# Design review: a helical minibinder for N-(5'-phosphoribosyl)anthranilate isomerase

The chemical problem at this site is a mixture of surfaces. Prolines, leucines and a methionine offer nonpolar contact, but they lie beside arginines, a histidine and a loop with exposed backbone groups. A binder has to cover the nonpolar parts while accommodating polar neighbors that would otherwise interact with water.

The target is N-(5'-phosphoribosyl)anthranilate isomerase, an enzyme of tryptophan biosynthesis, from an unclassified member of the Cyanobacteriota. All structures and outcomes here are computed, and none has been confirmed by experiment.

Target sequence: MRIKICGITHSEQAIAIARLGATDLGFIAVPSSPRYLSPSQLLQLGLALTGEQLSVGRIGVFVDASFSSIIENIHMGGLTGVQLHGQETLHYVRELRHSLLRSGFPEIEILKAFRIKTAQDWQMIPSYMPLVDGVLLDAYHPHLMGGTGYTLNWKDLKEFTPTGPWFLAGGLSPDNITDALRHVQPHGIDLSSGVERSPGDKDLERVSLLFKKLINIPLID

Starting binder sequence: MSLQDEMDAAAEAAFEAEIRETEAKIDAYDGDDDDELEDDIEYAQMLRRKRAYRRRRFRRRRR

This is the structural model for those sequences.
Amino acid sequence: MRIKICGITHSEQAIAIARLGATDLGFIAVPSSPRYLSPSQLLQLGLALTGEQLSVGRIGVFVDASFSSIIENIHMGGLTGVQLHGQETLHYVRELRHSLLRSGFPEIEILKAFRIKTAQDWQMIPSYMPLVDGVLLDAYHPHLMGGTGYTLNWKDLKEFTPTGPWFLAGGLSPDNITDALRHVQPHGIDLSSGVERSPGDKDLERVSLLFKKLINIPLID
Amino acid sequence: MSLQDEMDAAAEAAFEAEIRETEAKIDAYDGDDDDELEDDIEYAQMLRRKRAYRRRRFRRRRR
């Protein structure tokens, strides 16, 4: 199972989280995000990971970005993949793949995120399957204004299995991961705010607790 | 037909359409842009590998 920790902003935390067992680290390339990394900041962080000989996946997260911006961040960060978290159309994703091939990045993983609120939200996913290497399903449903969220409707995800690699996302934390994984068997999980002290500042105790919880879950080989 | 079966069929149709369209571009190549031809060939090969991987790993056999 892939374990992606997203919104990394500190080199020391990146190194520690990779050593705890994360398979992928996410880096936010969206300037309005409190977790944003500029290309120069991403370069510094990428050099730290390479200097420690850490081979984790490096996933840049973009929202409707220009292809030149994506390619710049791939080069600067040594990214292994890109996550499209905006309104990227089928045409956009197809043209991005061609641009990556032409730019010498044939191995770059493309992930497309979908916000799943209803069964109709799933109907768009099959058309993306040829164009992407996996999907990320954000099934978060806050049930109250004021911070008490019912994080996932996993019954709906239990009834649907994407016919390709997929990540479960949306409000995951050490407190709910065991329950989530009882209901669905994703190919990966994605955590961000659920393992933070504040935006962009990961709580290594919470990350360590996550990995302790994952060891105790019976996995089907 | 279940929702899962409809979604699996739609994904298969999407792969077929993308491969067919890309191969049609290759067949229509007129010699003006060798880099575009090589790009389309690589893309078609990637699509066929992804479809084969998906068929082996993620599709359920219907009975």
């Amino acid at each position: 199972m892939r374990i992606k920790i997203c919104g990394i902003t500190h080199s020391e935390q990146a190194i520690a989280i990779a050593r705890l067992g994360a398979t992928d680290l996410g880096f936010i390339a969206v300037p309005s995000s409190p977790r944003y990394l500029s290309p120069s900041q991403l370069l510094q962080l990428g050099l730290a990971l390479t200097g420690e000989q850490l081979s984790v996946g490096r996933i840049g997260v973009f929202v409707d970005a220009s292809f030149s911006s994506i390619i710049e961040n791939i080069h600067m960060g040594g990214l292994t993949g890109v996550q499209l978290h905006g309104q990227e159309t089928l045409h956009y994703v197809r043209e991005l793949r061609h641009s990556l091939l032409r730019s010498g990045f044939p191995e770059i993983e493309i992930l497309k995120a979908f916000r799943i609120k209803t069964a109709q939200d799933w109907q768009m996913i099959p058309s993306y399957m040829p164009l992407v290497d996996g999907v990320l399903l954000d099934a978060y449903h806050p049930h109250l204004m004021g911070g008490t969220g019912y994080t996932l409707n996993w019954k709906d995800l239990k009834e649907f299995t994407p016919t390709g690699p997929w990540f479960l996302a949306g409000g995951l934390s050490p407190d709910n991961i065991t329950d989530a994984l009882r209901h669905v068997q994703p190919h990966g999980i994605d955590l961000s705010s659920g393992v933070e002290r504040s935006p962009g500042d990961k709580d290594l105790e919470r990350v360590s607790l996550l990995f302790k919880k994952l060891i105790n879950i019976p996995l089907i080989d | 037909m279940s929702l899962q079966d409809e979604m699996d069929a739609a994904a298969e149709a999407a792969f077929e359409a993308e491969i067919r369209e890309t191969e049609a571009k290759i067949d229509a190549y007129d010699g003006d842009d060798d880099d575009e031809l090589e790009d389309d060939i690589e893309y078609a090969q990637m699509l066929r590998r992804k479809r084969a991987y998906r068929r082996r790993r993620f599709r359920r056999r219907r009975r």

The binder has 63 residues and meets the target with two helices. Each candidate is made from, and compared with, the best design so far, called the reference.

## The patch around Pro130 and its neighbors

The first candidate changes binder Ala11 to Ser. The bottom line is much poorer predicted binding. In helix 1, Ala11 rests against target Pro126 and Met129. Serine keeps the proline contact but loses the methionine, and binder Glu18 also slips away from target Pro130. A hydroxyl is probably costly on this nonpolar surface, where it sheds water without finding a hydrogen-bond partner. Ala11 stays.

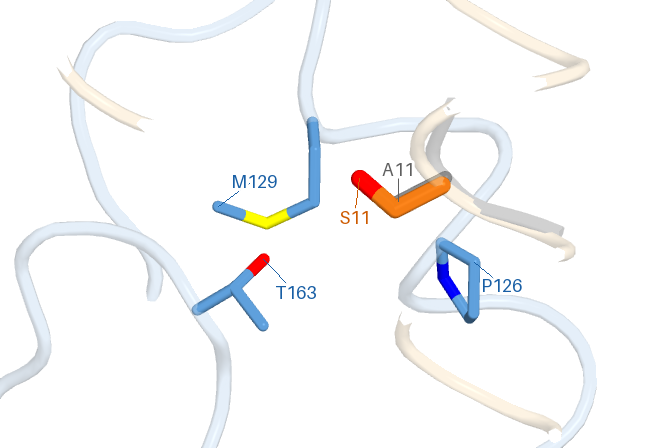
Ala11 to Ser near target Pro126, Met129 and Thr163, with the old side chain in gray, the new one in orange and target residues in blue. The close-ups each come from a single predicted structure, whose polar contacts are dashed; the discussion ignores those that don't recur across predictions.

The next candidate combines Glu18 to Asp, Glu36 to Asp, Glu42 to Ala and Met46 to Ser. Its modelled interaction loses a great deal of strength against the reference, and the binder cannot be placed reliably. In the reference, Glu18 forms a salt bridge with target Arg94 and lies along Pro130 and Leu131. On helix 2, Glu36 grazes target Arg102, Glu42 touches Leu101 and Met46 leans on Arg97. Every replacement is shorter, so lost reach is a plausible cause, but no single edit can be blamed. None is kept.

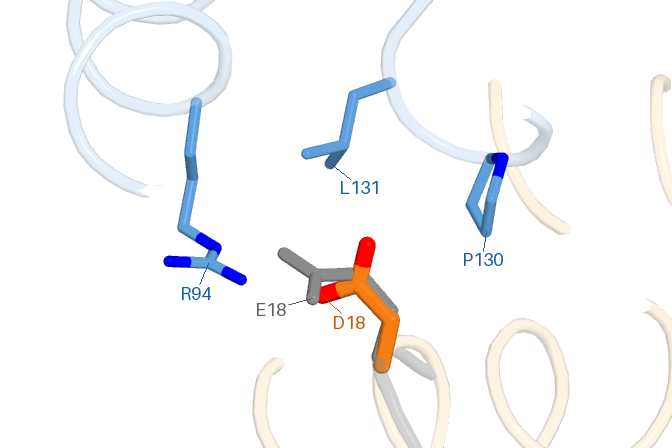
Glu18 to Asp, overlaid on the reference pose, with target Arg94, Pro130 and Leu131.

With binder Glu18 to Gly alone, predicted binding is far worse than that of the reference, again without a dependable pose. Glycine removes both the carboxylate that pairs with target Arg94 and the carbon chain that covers Pro130 and Leu131. It also tends to destabilize helices. These effects cannot be separated, but both candidates that shorten this position fare badly, and the glutamate remains.

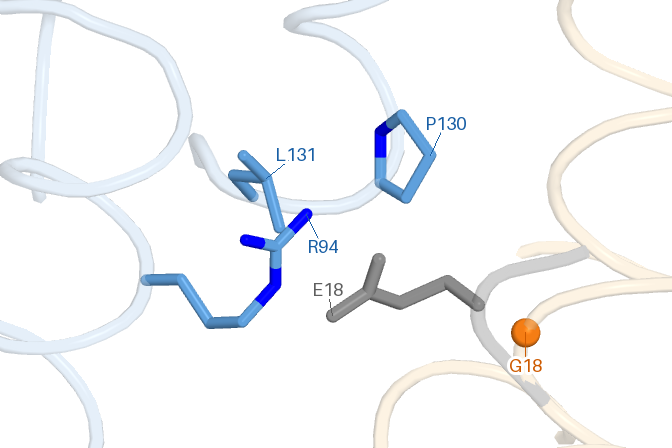
Glu18 to Gly, overlaid on the reference pose, beside target Arg94, Pro130 and Leu131.

Calculations indicate that Tyr43 to Lys, in binder helix 2, strongly disfavors complex formation. The tyrosine ring lies against target Arg97, His98 and Leu101, whereas the lysine variant has no clear placement. Lysine trades a broad, rigid face for a flexible chain and brings positive charge toward an arginine-rich helix. Either could account for the loss, and the edit is dropped.

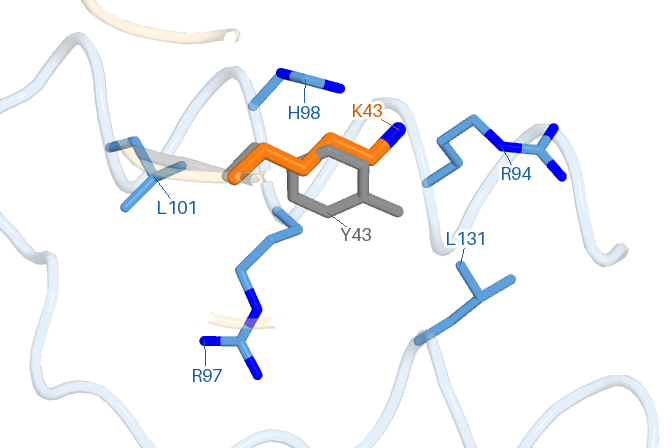
Tyr43 to Lys, overlaid on the reference pose, among target Arg94, Arg97, His98, Leu101 and Leu131.

For binder Phe15 to Val, the bottom line is much weaker predicted binding. Phe15 extends from helix 1 over target Met129 and Pro130, and without it the model gives no trustworthy arrangement of the complex. Valine is also hydrophobic, so the inference is that this position needs size and reach as well. Its lower preference for helices may add to the cost. Phe15 is retained.

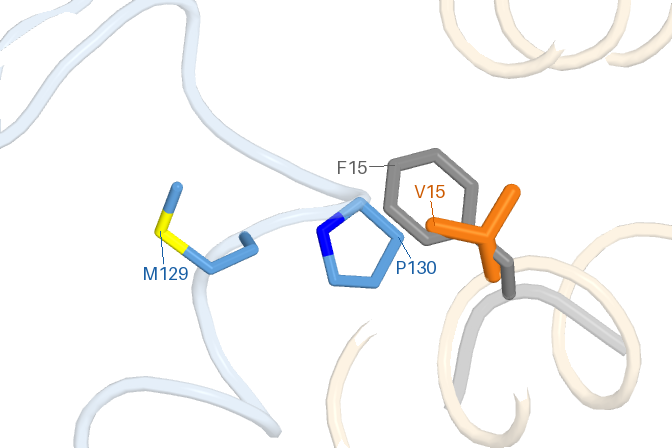
Phe15 to Val, shown with target Met129 and Pro130.

The variant with binder Ala10 to Val loses predicted strength against the reference. Both side chains touch target Pro126, so the added bulk finds no new partner. Elsewhere, binder Asp8 and Phe58 leave target Thr163, and Glu18 leaves Pro130. Binder Tyr53 gains contact with target Pro165, while Arg57 and Arg61 form hydrogen bonds to target His187 and the Thr161 backbone, respectively. The branched side chain may nudge the binder into a less favorable seating, and alanine stays.

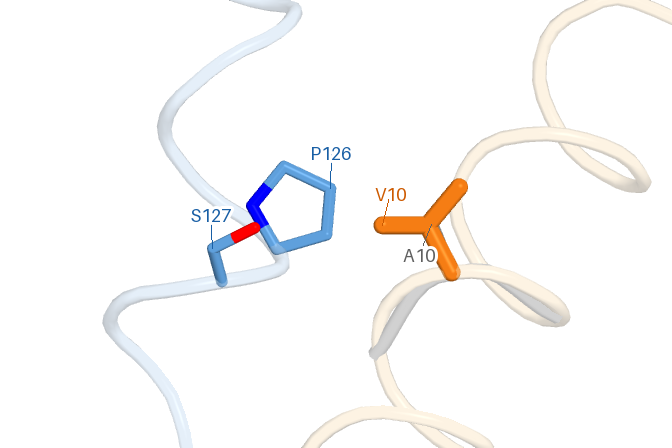
Ala10 to Val beside target Pro126 and Ser127.

## The His98 helix and the flanking contacts

After Asp39 to Val in binder helix 2, predicted binding is better than that of the reference. The aspartate makes a hydrogen bond to target His98 and a salt bridge with Arg102. Valine gives up both and nestles against His98, Leu101 and Arg102, while binder Glu36 takes up a salt bridge with that arginine. The likely benefit is that nonpolar surface is covered while the target's charge still has a partner. Histidine and arginine offer a ring face and a carbon chain as well as polar groups. This candidate becomes the reference.

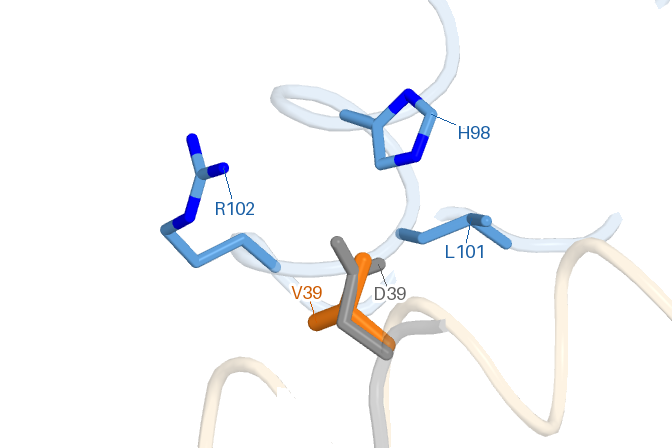
Asp39 to Val with target His98, Leu101 and Arg102.

Another candidate carries Met7 to Glu, Asp8 to Val, Ala10 to Ile and Tyr43 to Met. Together, these binder edits are calculated to disfavor the complex. Glu7 keeps target Pro126 but loses Trp122, and Met43 keeps Arg97 and Leu101 but loses His98. Val8 and Ile10 touch the same target residues as their predecessors, Thr163 and Pro126.

Binder Gln4 also loses its hydrogen bond to the target Thr161 backbone, and Phe58 leaves Gly164. New contacts, from binder Ala14 to target Ser127, Asp33 to Arg102 and Glu36 to His98, apparently do not compensate. The cost cannot be assigned to one edit, and the set is discarded.

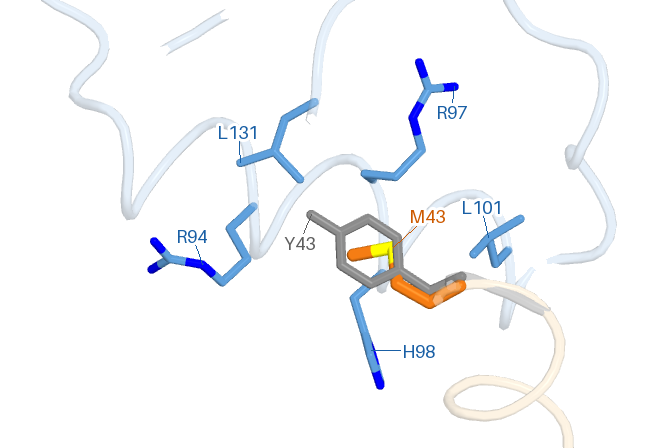
Tyr43 to Met amid target Arg94, Arg97, His98, Leu101 and Leu131.

For binder Tyr43 to Phe, the result is improved predicted binding. The ring keeps target Arg97, His98 and Leu101 and now also reaches Leu131. Nearby, binder Lys50 exchanges its hydrogen bond to the target Pro130 backbone for close contact with that residue. The tyrosine hydroxyl has no evident hydrogen bond to the target, so removing it may let the ring settle further onto the leucines. Phe43 joins Val39 in the reference.

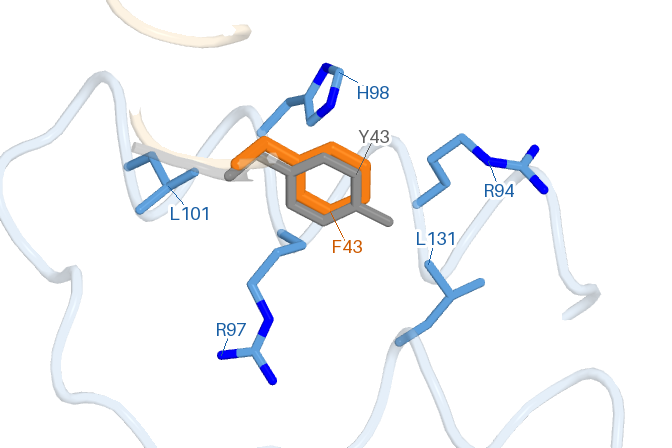
Tyr43 to Phe, with target Arg94, Arg97, His98, Leu101 and Leu131 around it.

The variant with Asp8 to Tyr in binder helix 1 keeps about the predicted strength of the reference. Either residue touches target Thr163, and the ring adds no new partner. Since a small acid and a large aromatic serve similarly, this position appears permissive. The reference is unchanged.

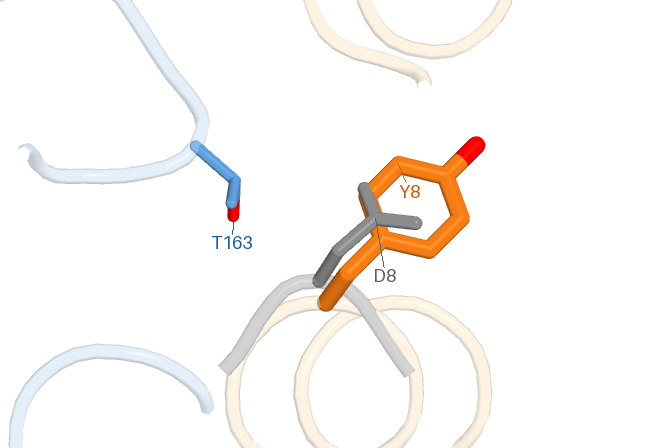
Asp8 to Tyr next to target Thr163.

After binder Glu36 to Gln, modelled binding is on par with the reference. The salt bridge to target Arg102 becomes a hydrogen bond to the same residue. A neutral amide of similar length seems sufficient, perhaps because water weakens charge pairing at the edge of an interface. With no clear gain, Glu36 stays.

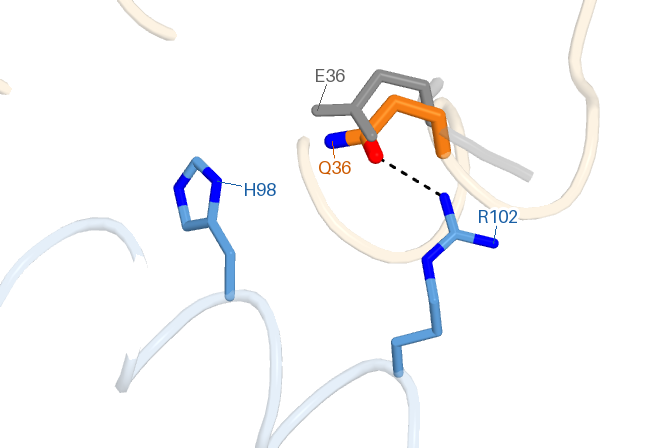
Glu36 to Gln near target His98 and Arg102.

Calculations indicate that binder Phe43 to Thr heavily disfavors the complex, leaving its geometry uncertain. Threonine is short and polar, and is unlikely to span target Arg97, His98, Leu101 and Leu131 as the ring does. Because it is uncharged, this result suggests that losing the ring is damaging even without lysine's positive charge. Across the variants at position 43, a broad nonpolar face seems to suit best, and Phe43 remains.

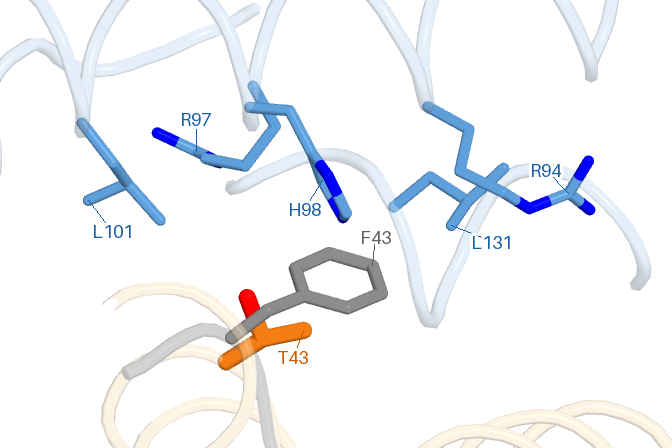
Phe43 to Thr, overlaid on the reference pose, facing target Arg94, Arg97, His98, Leu101 and Leu131.

## The Thr163 loop

The bottom line on Arg54 to Gln, in binder helix 2, is poorer predicted binding. Arginine lies against target Thr163 and forms hydrogen bonds to both its side chain and its backbone. Glutamine still touches the threonine but makes neither bond. It probably lacks the reach and the arrangement of donors that let arginine grip this loop, so the edit is not adopted.

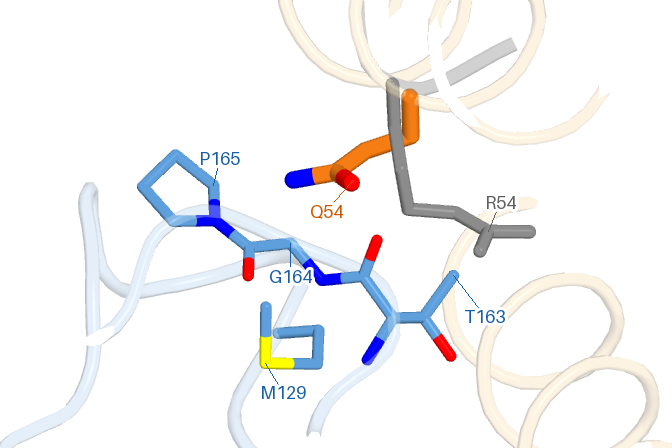
Arg54 to Gln with target Met129, Thr163, Gly164 and Pro165.

With binder Phe58 to Tyr, the modelled interaction loses strength against the reference. Phenylalanine covers target Thr163, Gly164 and Pro165, while tyrosine retains only Thr163. Binder Arg54 loses its backbone hydrogen bond to that threonine, and Asp8 loses contact with it. In exchange, binder Tyr53 meets target Pro165, and Arg57 touches and hydrogen-bonds to His187.

The extra hydroxyl seems to displace the ring from the loop. Similar Tyr53 and Arg57 contacts appear with Ala10 to Val, so they may mark a shifted, less favorable seating. Phe58 stays.

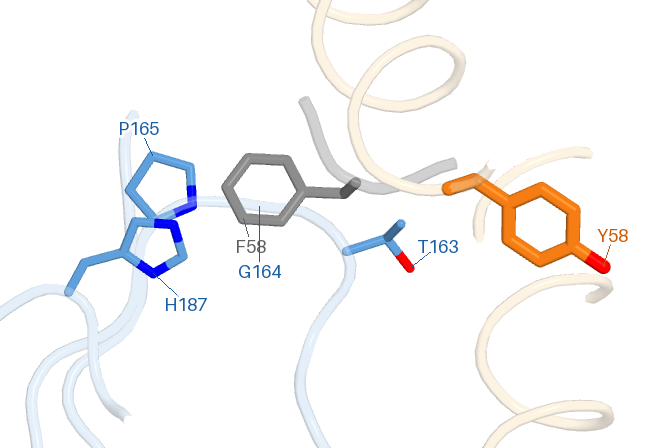
Phe58 to Tyr alongside target Thr163, Gly164, Pro165 and His187.

## The rim of the interface

This candidate combines Leu3 to Lys, Asp8 to Tyr, Asp35 to Glu and Glu38 to Arg. Its predicted binding is better than that of the reference. In binder helix 1, Lys3 touches target Phe160 just as leucine does in the reference, and Tyr8 stays on Thr163. In helix 2, Glu35 only brushes target Arg102, and position 38 has no persistent target contact before or after. Binder Met7 loses touch with target Trp122.

These contacts do not explain the gain. Asp8 to Tyr makes little difference alone, which points to the other edits or to the combination. The set makes the binder less negative, which might affect its own helices or longer-range electrostatics, but that is conjecture. All four edits are carried forward.

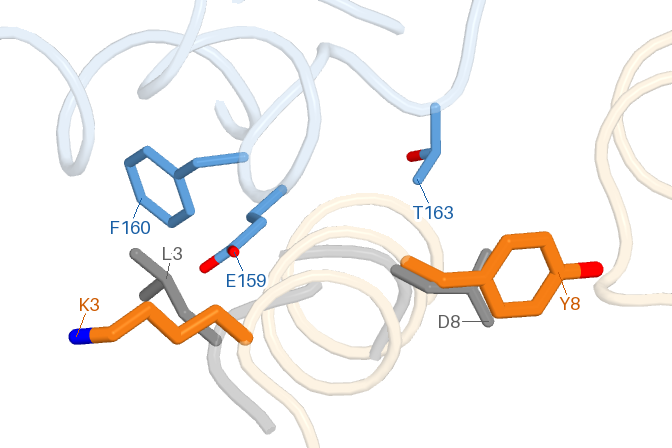
Leu3 to Lys and Asp8 to Tyr, with target Glu159, Phe160 and Thr163.

The following candidate makes the edits Lys3 to Leu, Glu36 to Met, Glu42 to Asp and Leu47 to Lys. Calculations indicate that they strongly disfavor the complex, and no reliable pose emerges. In the reference, binder Lys3 touches target Phe160, Glu36 pairs with Arg102, Glu42 meets Leu101 and Leu47 rests on Pro130. Leucine at position 3 is compatible with a well-defined complex in earlier designs. Placing a charge against Pro130 is a more plausible cause, although it is not isolated from the changes at 36 and 42. The set is dropped.

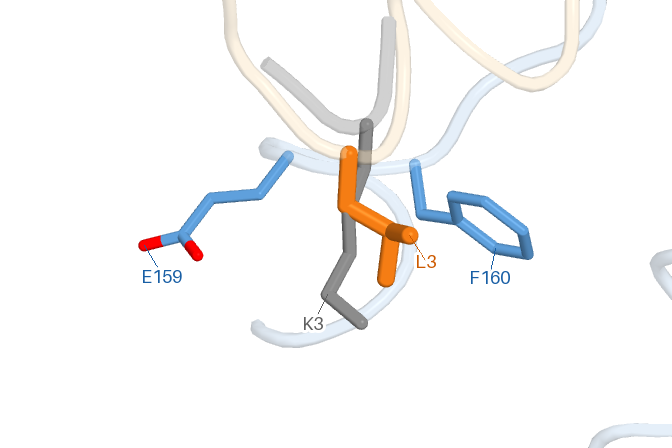
Lys3 to Leu, overlaid on the reference pose, near target Glu159 and Phe160.

For Ala17 to Arg in binder helix 1, predicted binding is essentially unaffected. Alanine has no lasting contact with the target, and arginine only skims target Ser127. The long side chain probably stays mostly in water, adding little and obstructing little. Ala17 is kept.

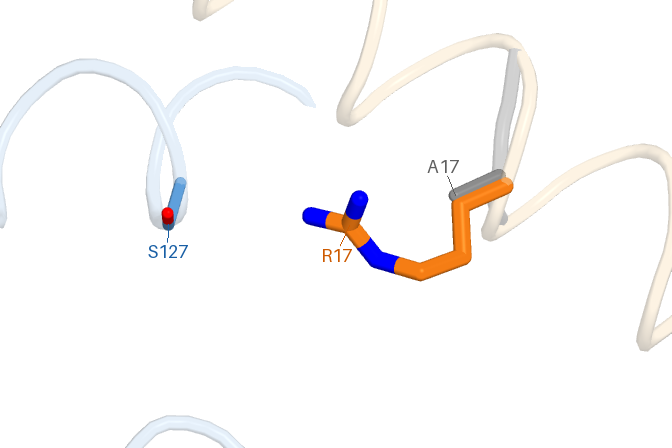
Ala17 to Arg beside target Ser127.

## The assembled interface

The best design overall carries Leu3 to Lys, Asp8 to Tyr, Asp35 to Glu, Glu38 to Arg, Asp39 to Val and Tyr43 to Phe. It is predicted to bind far better than the starting design, and its interface is modelled with confidence.

Final binder sequence: MSKQDEMYAAAEAAFEAEIRETEAKIDAYDGDDDEELRVDIEFAQMLRRKRAYRRRRFRRRRR

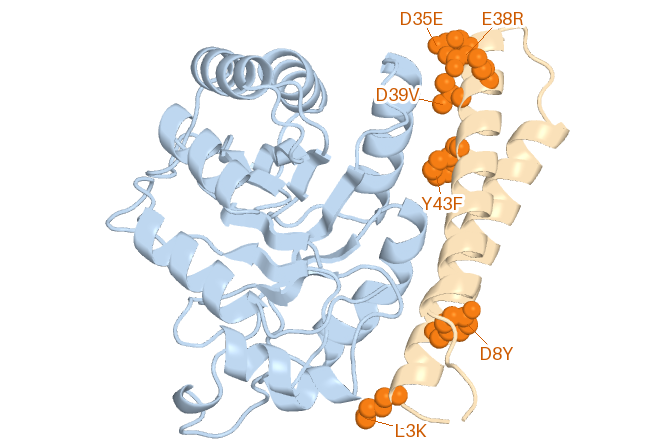
The whole final complex, with the target in pale blue, the binder in pale orange and side chains that differ from the start as orange spheres.

## What this target wants

The predictions favor close nonpolar coverage of target Pro126, Met129 and Pro130, using small alanines at binder positions 10 and 11 and a large ring at 15. Leu47 covers the same patch, though it is never edited alone. Against target His98 and Leu101, they favor valine at 39 and phenylalanine at 43, whose ring also meets Arg97 and Leu131. Another phenylalanine, at 58, suits the loop from Thr163 to Pro165.

The favored polar anchors have long side chains: binder Glu18 for target Arg94, and Arg54 for Thr163. Position 36 accepts either glutamate or glutamine opposite target Arg102. Positions 8 and 17 appear tolerant, and the separate value of the edits at 3, 35 and 38 is unresolved.

The predictions argue against hydroxyls at binder positions 11, 43 and 58, branched bulk at 10, shorter side chains at 15, 18 and 54, and loss of the ring at 43. A hydrogen bond or salt bridge is not a gain in itself here, since the models prefer a snug nonpolar contact at 39 when a neighbor can pair with the target's arginine.